Stepwise mutation of a nanobody against the sulfurtransferase TusA

The target is the sulfurtransferase TusA, and the binder is a nanobody; both chains are numbered sequentially.

Target sequence: MSVEFSLSVDARKMNCPLPILKMKRAIDTLEIGQNLELIATDPGSVADVNAWCRQTKHELLSEKQEGIEYFFYVKKTH

Starting nanobody: QVQLVESGGGLVQAGGSLRLSCAASESISSFDIMGWFRQAPGPEREFVATIYISDDFMYYRNSVKGRFTISRDNAKNTVYLQMNNMKPEDTAVYYCAAAERPGSPKESKFNYWGQGTQVTVSS

In silico complex, binder last:
């Protein structure tokens, strides 16, 4: 159940909207078609990452929760 | 030392508009991110809108998207929040905030905050 990714973004101990903003800066360094992993601990990140991907048209490949940590896998589509 | 000063708050009727300003004591191009947060009585402070200074990427809380617009004027070192079609639920103290560039573990959050400006929306 793992997604291959080129970059892991550690946004633990950050509150909304900081995980999204850190992810946005990170995805801007990727090439189109590459994936990133975002790790967050703010439960609000679930709604935020989903909304952000819908807004930007980047693809949310999968998401999972392990304890208090939320993992998101996002593909740069453009 | 960086200072952020909000202005433009006040009383407005539902459906009305207000424009908030946040003047920074130094060039806003020195920041990574600026934004607006708000706090109503009781609940924690909530995010409203943010803008990346380098490329104007803007991100809005869902409940204000389409009604509020964040913008900036680099010449005036000022960030704005245009609030249209206001609702009583928008009543809060509005705070301007900024995050420094470059990031370090401690810069994973907004480091600078204004003193706040009261916005009240009457029905």
């Amino acid at each position: 159940m793992s997604v291959e990714f080129s970059l892991s973004v550690d946004a633990r101990k950050m509150n909304c909207p900081l995980p999204i903003l850190k992810m946005k800066r990170a995805i801007d360094t990727l090439e189109i078609g590459q994936n990133l992993e975002l790790i967050a601990t703010d439960p609000g990140s679930v709604a935020d990452v989903n909304a952000w991907c819908r807004q930007t048209k980047h693809e949310l490949l999968s998401e999972k929760q392990e304890g208090i940590e939320y993992f998101f896998y996002v593909k740069k589509t453009h | 030392q960086v200072q952020l000063v909000e202005s433009g708050g006040g009383l407005v009727q539902a459906g009305g508009s207000l424009r908030l300003s946040c003047a920074a004591s130094e060039s806003i191009s020195s920041f990574d991110i600026m934004g607006w947060f708000r706090q109503a009585p009781g609940p924690e402070r909530e995010f409203v809108a943010t803008i990346y200074i380098s490329d104007d990427f803007m991100y809005y809380r869902n409940s204000v998207k389409g009604r509020f617009t964040i913008s900036r004027d680099n010449a005036k070192n000022t960030v704005y929040l245009q609030m249209n079609n206001m609702k009583p639920e928008d009543t809060a103290v509005y705070y301007c905030a900024a995050a420094e560039r470059p990031g370090s573990p401690k810069e994973s959050k907004f480091n600078y905050w204004g003193q706040g400006t009261q916005v009240t929306v009457s029905s």

The structures and the binding changes described here are all computed, the latter from how a structure prediction model rates each variant's interface, and none has been measured.

The first step is D55W, in CDR2 of the nanobody. Where this mutation is made, the binder's predicted affinity slips. It exchanges a small, negatively charged side chain for a large, neutral aromatic one. Neither the starting design nor the variant settles into a dependable modelled pose, so contacts cannot explain the loss. Asp55 stays.

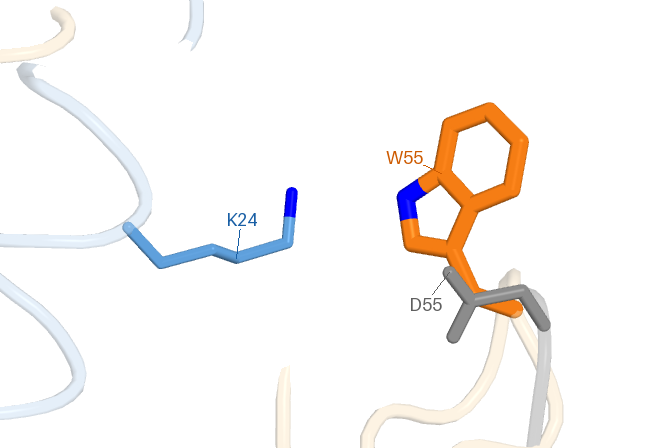
Close-up of D55W, with the old side chain in gray, the new one in orange and the target's Lys24 in blue, the old binder being laid onto the new pose. Dashes in these pictures mark polar contacts in a single prediction; only those that persist from model to model count as bonds in the text.

Next comes Y52D, also in CDR2. All told, the Y52D variant is predicted to bind the target about as well as the starting design. An aromatic ring gives way to a short acid, but with no reliable placement of either side chain, the model gives no structural reason for the tie. Tyr52 is kept.

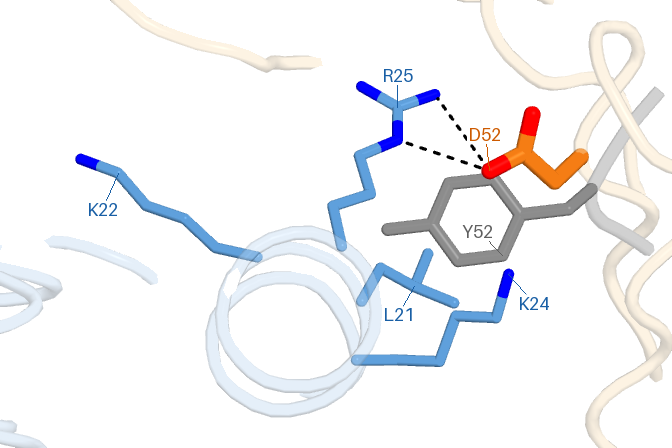
Close-up of Y52D, showing the target's Leu21, Lys22, Lys24 and Arg25.

The following step moves to CDR3 with S108T. Checked in silico, it looks like a wash. Threonine keeps serine's hydroxyl and adds a methyl group, and the model now rests residue 108 against the target's Leu21, where serine had no dependable position. One small nonpolar contact is probably too little to shift the prediction by itself. Ser108 remains.

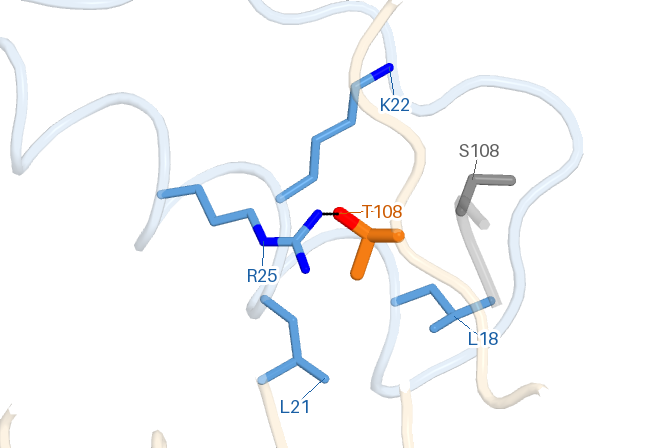
Close-up of S108T, with the old binder laid onto the new pose and the target's Leu18, Leu21, Lys22 and Arg25 drawn.

Three mutations then arrive together: F57Y in CDR2, plus P102L and G103L in CDR3. Judged against the starting design, F57Y + P102L + G103L confers much improved predicted binding, and all three are carried forward. None of the old residues had a trustworthy pose. Now Tyr57 packs against the target's Lys24 and hydrogen-bonds to its Trp52, Leu102 sits on Leu18 and Leu21, and Leu103 lies along Arg25. A plausible reading is that the leucines supply nonpolar surface and the tyrosine adds a polar contact, but the step cannot divide the credit.

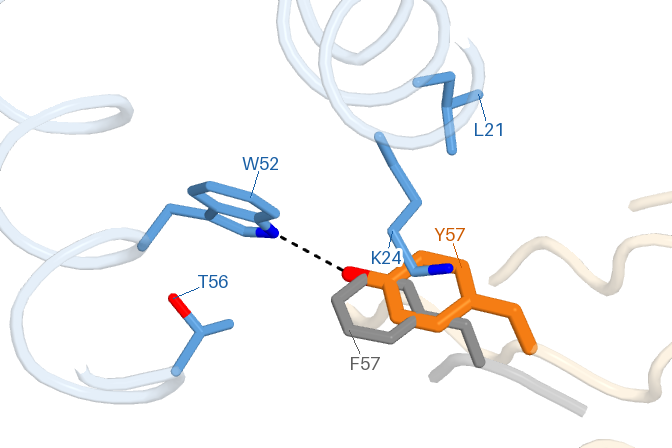
Close-up of F57Y, with the target's Leu21, Lys24, Trp52 and Thr56 drawn.

On this new lead, position 55 is revisited with D55Y. The consequence is a severe predicted loss of binding. In the current lead, Asp55 forms a salt bridge with the target's Arg25, despite sitting near the like-charged Asp28. Tyrosine has no charge to offer Arg25, which probably contributes, and the variant's pose is no longer dependable. The lead keeps Asp55.

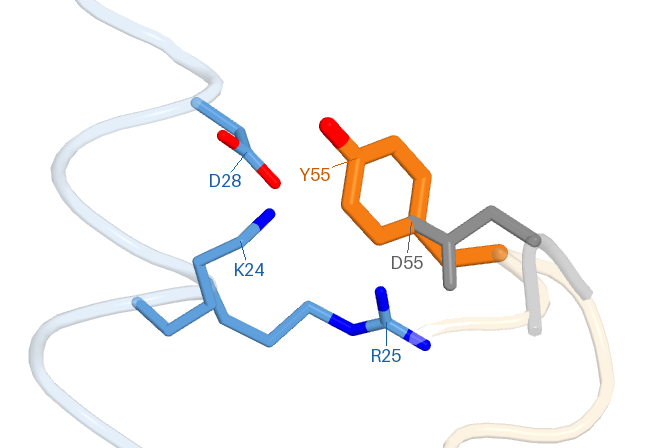
Close-up of D55Y, the variant laid onto the earlier design's pose, with the target's Lys24, Arg25 and Asp28 drawn.

The next step combines I33M in CDR1 with Y52N and Y57F in CDR2. The predicted grip of the I33M + Y52N + Y57F variant loosens greatly. In the lead, Ile33 packs on the target's Leu21; Tyr52 rests on Leu21 and Arg25 while its side chain hydrogen-bonds to Leu21's backbone; and Tyr57 touches Lys24 and bonds to Trp52. None of these contacts is confidently retained. Asparagine lacks an aromatic ring and phenylalanine lacks a hydroxyl, so either could plausibly hurt, but the three effects are not separated. The lead is unchanged.

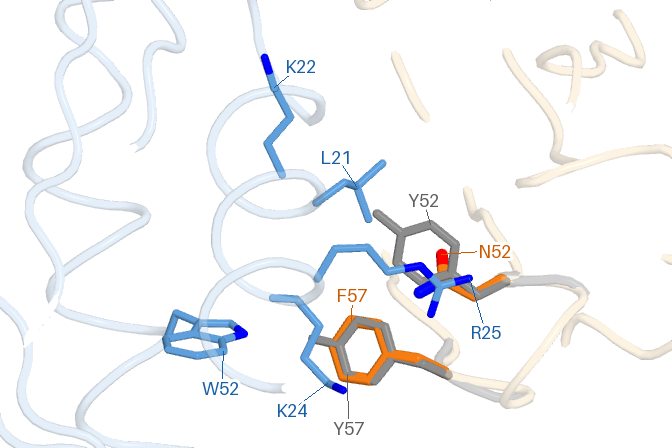
Close-up of Y57F and Y52N, the variant laid onto the earlier design's pose, with the target's Leu21, Lys22, Lys24, Arg25 and Trp52 drawn.

T50V and Y52R in CDR2 are then joined by K109E in CDR3. Where T50V + Y52R + K109E is made, predicted affinity slips. Val50 still packs on the target's Leu21, as Thr50 did, and residue 109 only grazes Leu18 either way. Position 52 changes most: Tyr52's contacts with Leu21 and Arg25 are replaced by an arginine that pairs with Asp28 but lies close to the like-charged Lys24 and Arg25. That repulsion is a likely cost, though not an isolated one. Asp55 also loses its salt bridge with Arg25. None of the three is kept.

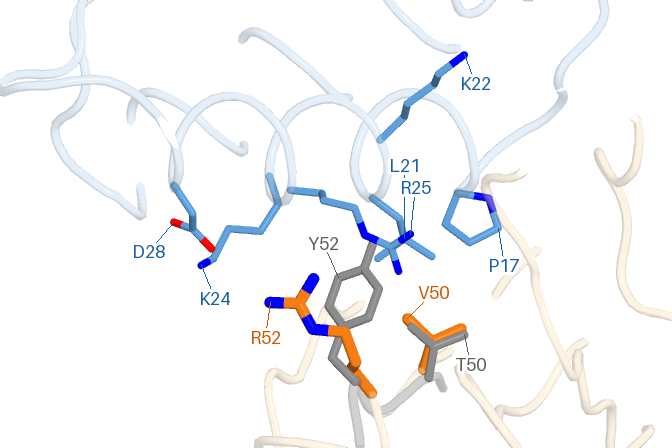
Close-up of Y52R and T50V, with the target's Pro17, Leu21, Lys22, Lys24, Arg25 and Asp28 drawn.

Another triple follows: Y59F in CDR2 with P105N and F110L in CDR3. All told, the Y59F + P105N + F110L variant is predicted to bind the target far more weakly. Tyr59 packs on the target's Pro17, Ile20 and Leu21; Phe59 keeps the first two but trades Leu21 for Trp52 and Gln55. Residue 105 makes only a marginal contact with Lys22 before and after. Phe110 packs on Leu18, whereas Leu110 finds no lasting contact, perhaps because it is smaller and not aromatic. The lead stands.

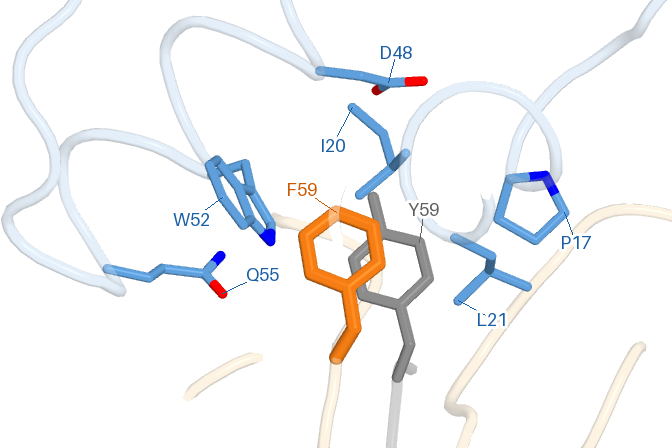
Close-up of Y59F, with the target's Pro17, Ile20, Leu21, Asp48, Trp52 and Gln55 drawn.

S104D, in CDR3, is tested alone. Checked in silico, it looks like a binder upgrade, and it is carried forward. Ser104 barely met the target's Lys22; Asp104 hydrogen-bonds to it through its backbone, and so now do Leu102 and Glu107. An acidic side chain also plausibly suits the neighborhood of a lysine. The gain comes despite losses elsewhere, including the salt bridges from Asp32 and Asp55 to Arg25.

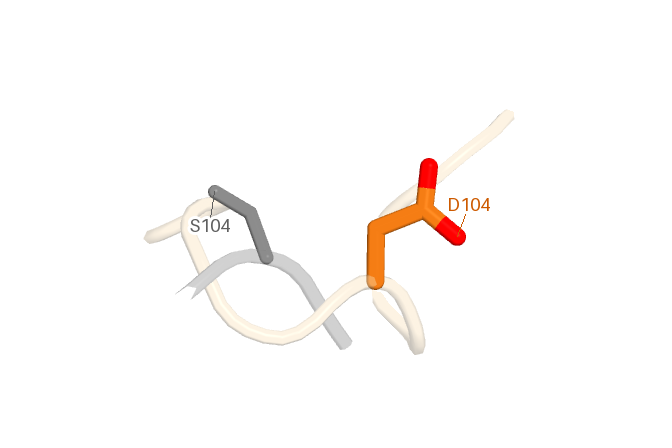
Close-up of S104D, in which no target residue is close enough to be drawn.

The next step, I33V, trims one carbon from a CDR1 side chain. Judged against the current lead, it confers greatly diminished predicted binding. Ile33 packs on the target's Leu21, while the valine variant has no dependable pose. The shorter side chain probably fills the space against Leu21 less well. Ile33 stays.

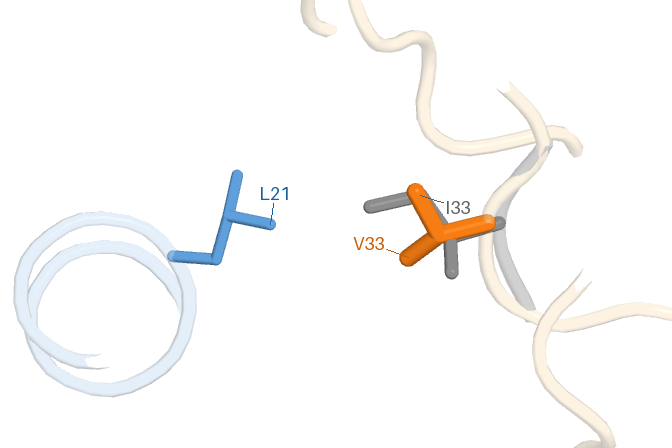
Close-up of I33V, the variant laid onto the earlier design's pose, with the target's Leu21 drawn.

Three CDR2 mutations come next: T50S, Y52N and Y59F. For T50S + Y52N + Y59F, the predicted consequence is worse binding. Ser50 matches Thr50's light touch on the target's Pro17 and Leu21. Asn52, however, loses the side-chain hydrogen bond to Leu21's backbone and most of the packing, and Phe59 again gives up Leu21. The smaller, non-aromatic residue at 52 is a reasonable suspect, but the combination leaves it unproven. The lead is unchanged.

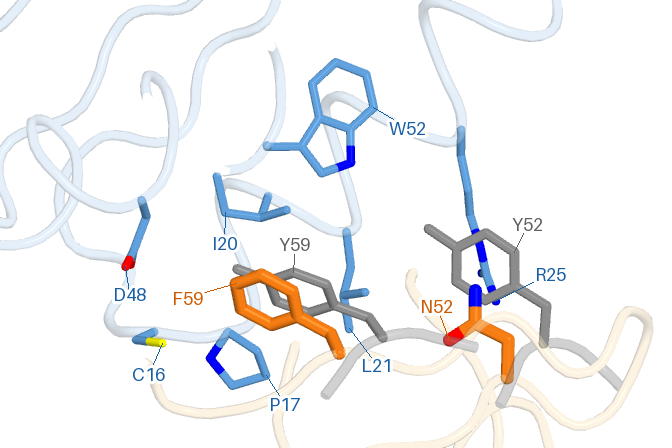
Close-up of Y59F and Y52N, with the target's Cys16, Pro17, Ile20, Leu21, Arg25, Asp48 and Trp52 drawn.

D32E, in CDR1, keeps the charge and lengthens the side chain by one carbon. The variant's predicted grip on the target loosens greatly. This is surprising locally, because Glu32 gains a salt bridge with the target's Arg25 where Asp32 had no steady contact in this lead. Yet the backbone hydrogen bonds from Leu102, Asp104 and Glu107 to Lys22 all vanish. The extra length may disturb the fit, though the contacts do not show how. Asp32 is retained.

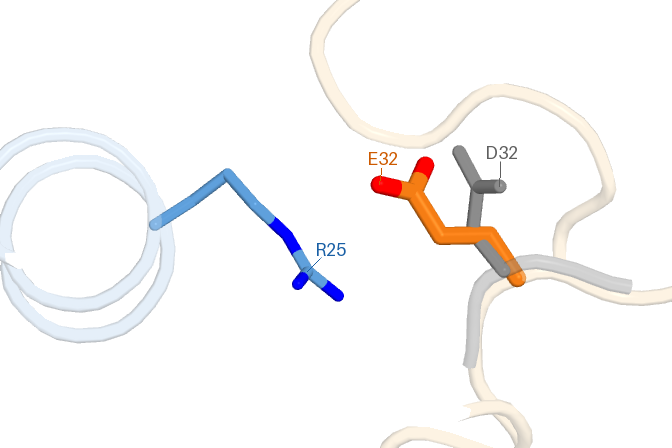
Close-up of D32E, with the target's Arg25 drawn.

S108G now removes a CDR3 side chain. Where this single mutation is made, predicted affinity slips. Ser108 packs on the target's Met14, which glycine, having no side chain, scarcely reaches, and Glu107 loses its bond to Lys22. Still, Asp32 and Asp55 gain salt bridges with Arg25 and Lys24, so the contacts give only a partial account. Ser108 stays for now.

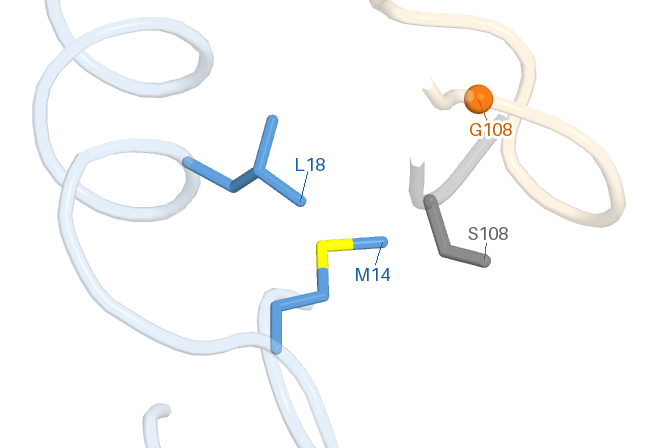
Close-up of S108G, with the target's Met14 and Leu18 drawn.

S108G returns in company, with I53S in CDR2 and K109D in CDR3. All told, the I53S + S108G + K109D variant is predicted to bind the target more strongly, and all three are carried forward. Gly108 now makes a backbone hydrogen bond to the target's Lys22, Asp109 just reaches Leu18, and residue 53 has no steady contact before or after. Asp32 regains its salt bridge with Arg25, but it did so with S108G alone, which fared worse. The benefit therefore seems to need I53S, K109D or both, and the contacts do not say why.

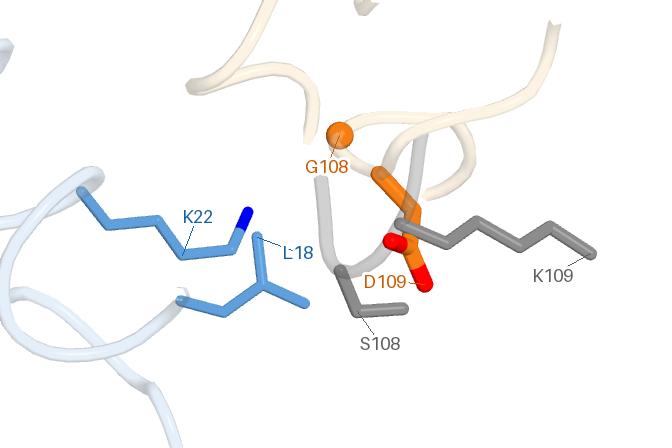
Close-up of S108G and K109D, with the old binder laid onto the new pose and the target's Leu18 and Lys22 drawn.

The next variant joins Y59N in CDR2 to L102V and F110Y in CDR3. Checked in silico, Y59N + L102V + F110Y looks like a severe binder downgrade. In the lead, Tyr59 covers the target's Pro17, Ile20 and Leu21; Leu102 packs on Leu21, Lys22 and Arg25; and Phe110 sits on Leu18 and Leu21. None keeps a dependable pose. Placing a small polar asparagine against nonpolar residues is a likely problem, but the other two may share the blame. The lead holds.

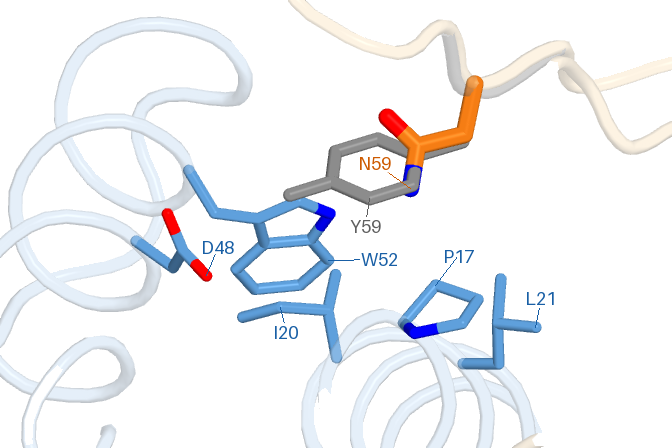
Close-up of Y59N, the variant laid onto the earlier design's pose, with the target's Pro17, Ile20, Leu21, Asp48 and Trp52 drawn.

Position 32 is tried again with D32W. Judged against the current lead, it confers far weaker predicted binding. Asp32 now packs on the target's Arg25 and forms a salt bridge with it. Tryptophan is bulky and uncharged, so it cannot replace that pairing, and the modelled pose becomes unreliable. Asp32 remains.

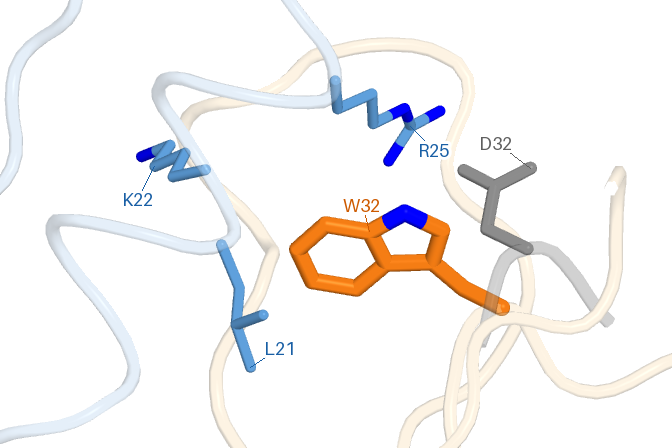
Close-up of D32W, with the target's Leu21, Lys22 and Arg25 drawn.

Y57D in CDR2 is then combined with D104V and G108Q in CDR3. For Y57D + D104V + G108Q, predicted binding worsens sharply. Tyr57's contacts with the target's Lys24 and Trp52, Asp104's slight touch on Lys22 and Gly108's backbone bond to Lys22 all lose their confident placement. Losing the aromatic ring at 57 probably matters, but this step cannot isolate it. None of the three is adopted.

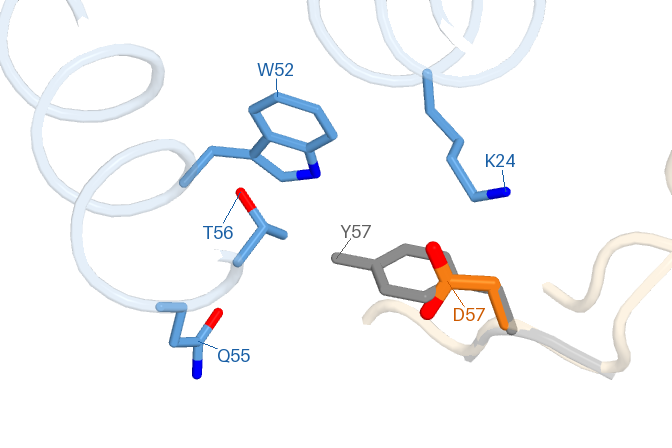
Close-up of Y57D, the variant laid onto the earlier design's pose, with the target's Lys24, Trp52, Gln55 and Thr56 drawn.

The best design overall is therefore the lead that gained I53S + S108G + K109D, on top of F57Y + P102L + G103L and S104D. It is predicted to bind far better than the starting nanobody, with a confident modelled interface.

Final nanobody: QVQLVESGGGLVQAGGSLRLSCAASESISSFDIMGWFRQAPGPEREFVATIYSSDDYMYYRNSVKGRFTISRDNAKNTVYLQMNNMKPEDTAVYYCAAAERLLDPKEGDFNYWGQGTQVTVSS

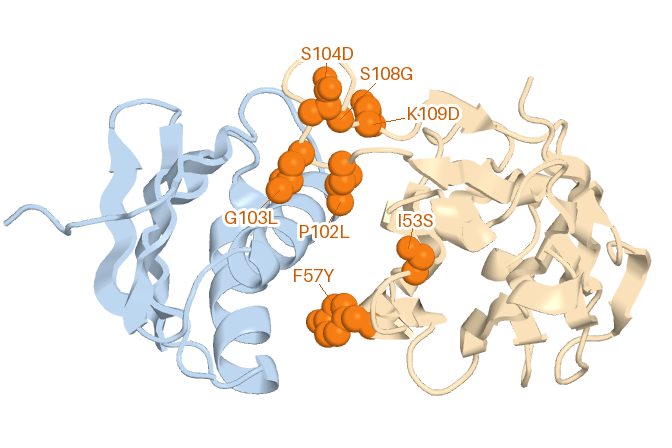
The whole final complex, with the target in pale blue, the binder in pale orange and the side chains that differ from the start as orange spheres.

What the predictions favor is a binder that covers a nonpolar patch on TusA and answers the basic residues beside it. The patch centers on the target's Leu21, with Leu18, Pro17 and Ile20 around it. Ile33, Tyr59, Leu102 and Phe110 of the nanobody cover it. Shortening Ile33 to valine is costly by itself; the replacements at 59, 102 and 110 failed only in combinations, so the case for those exact residues is softer.

The target's Lys22, Lys24 and Arg25 favor acids and well-placed polar groups. Asp55 should keep its charge, since both aromatic replacements were predicted to weaken binding. At 32, aspartate is preferred even to glutamate, so charge alone is not enough. Aspartate at 104 helps by itself. Tyrosines at 52 and 57 combine ring contacts with hydrogen bonds; their replacements in the improved leads fared poorly, though always alongside other mutations. An arginine at 52 risks repulsion from Lys24 and Arg25.

Leu103 adds packing along Lys22, Arg25 and Ala26, but its gain came as part of a set. Position 50 tolerates small side chains as far as contacts go, though no step tests it alone. Glycine at 108 is favorable only in context: weaker alone, stronger beside I53S and K109D. Such mutations are best judged together as well as singly.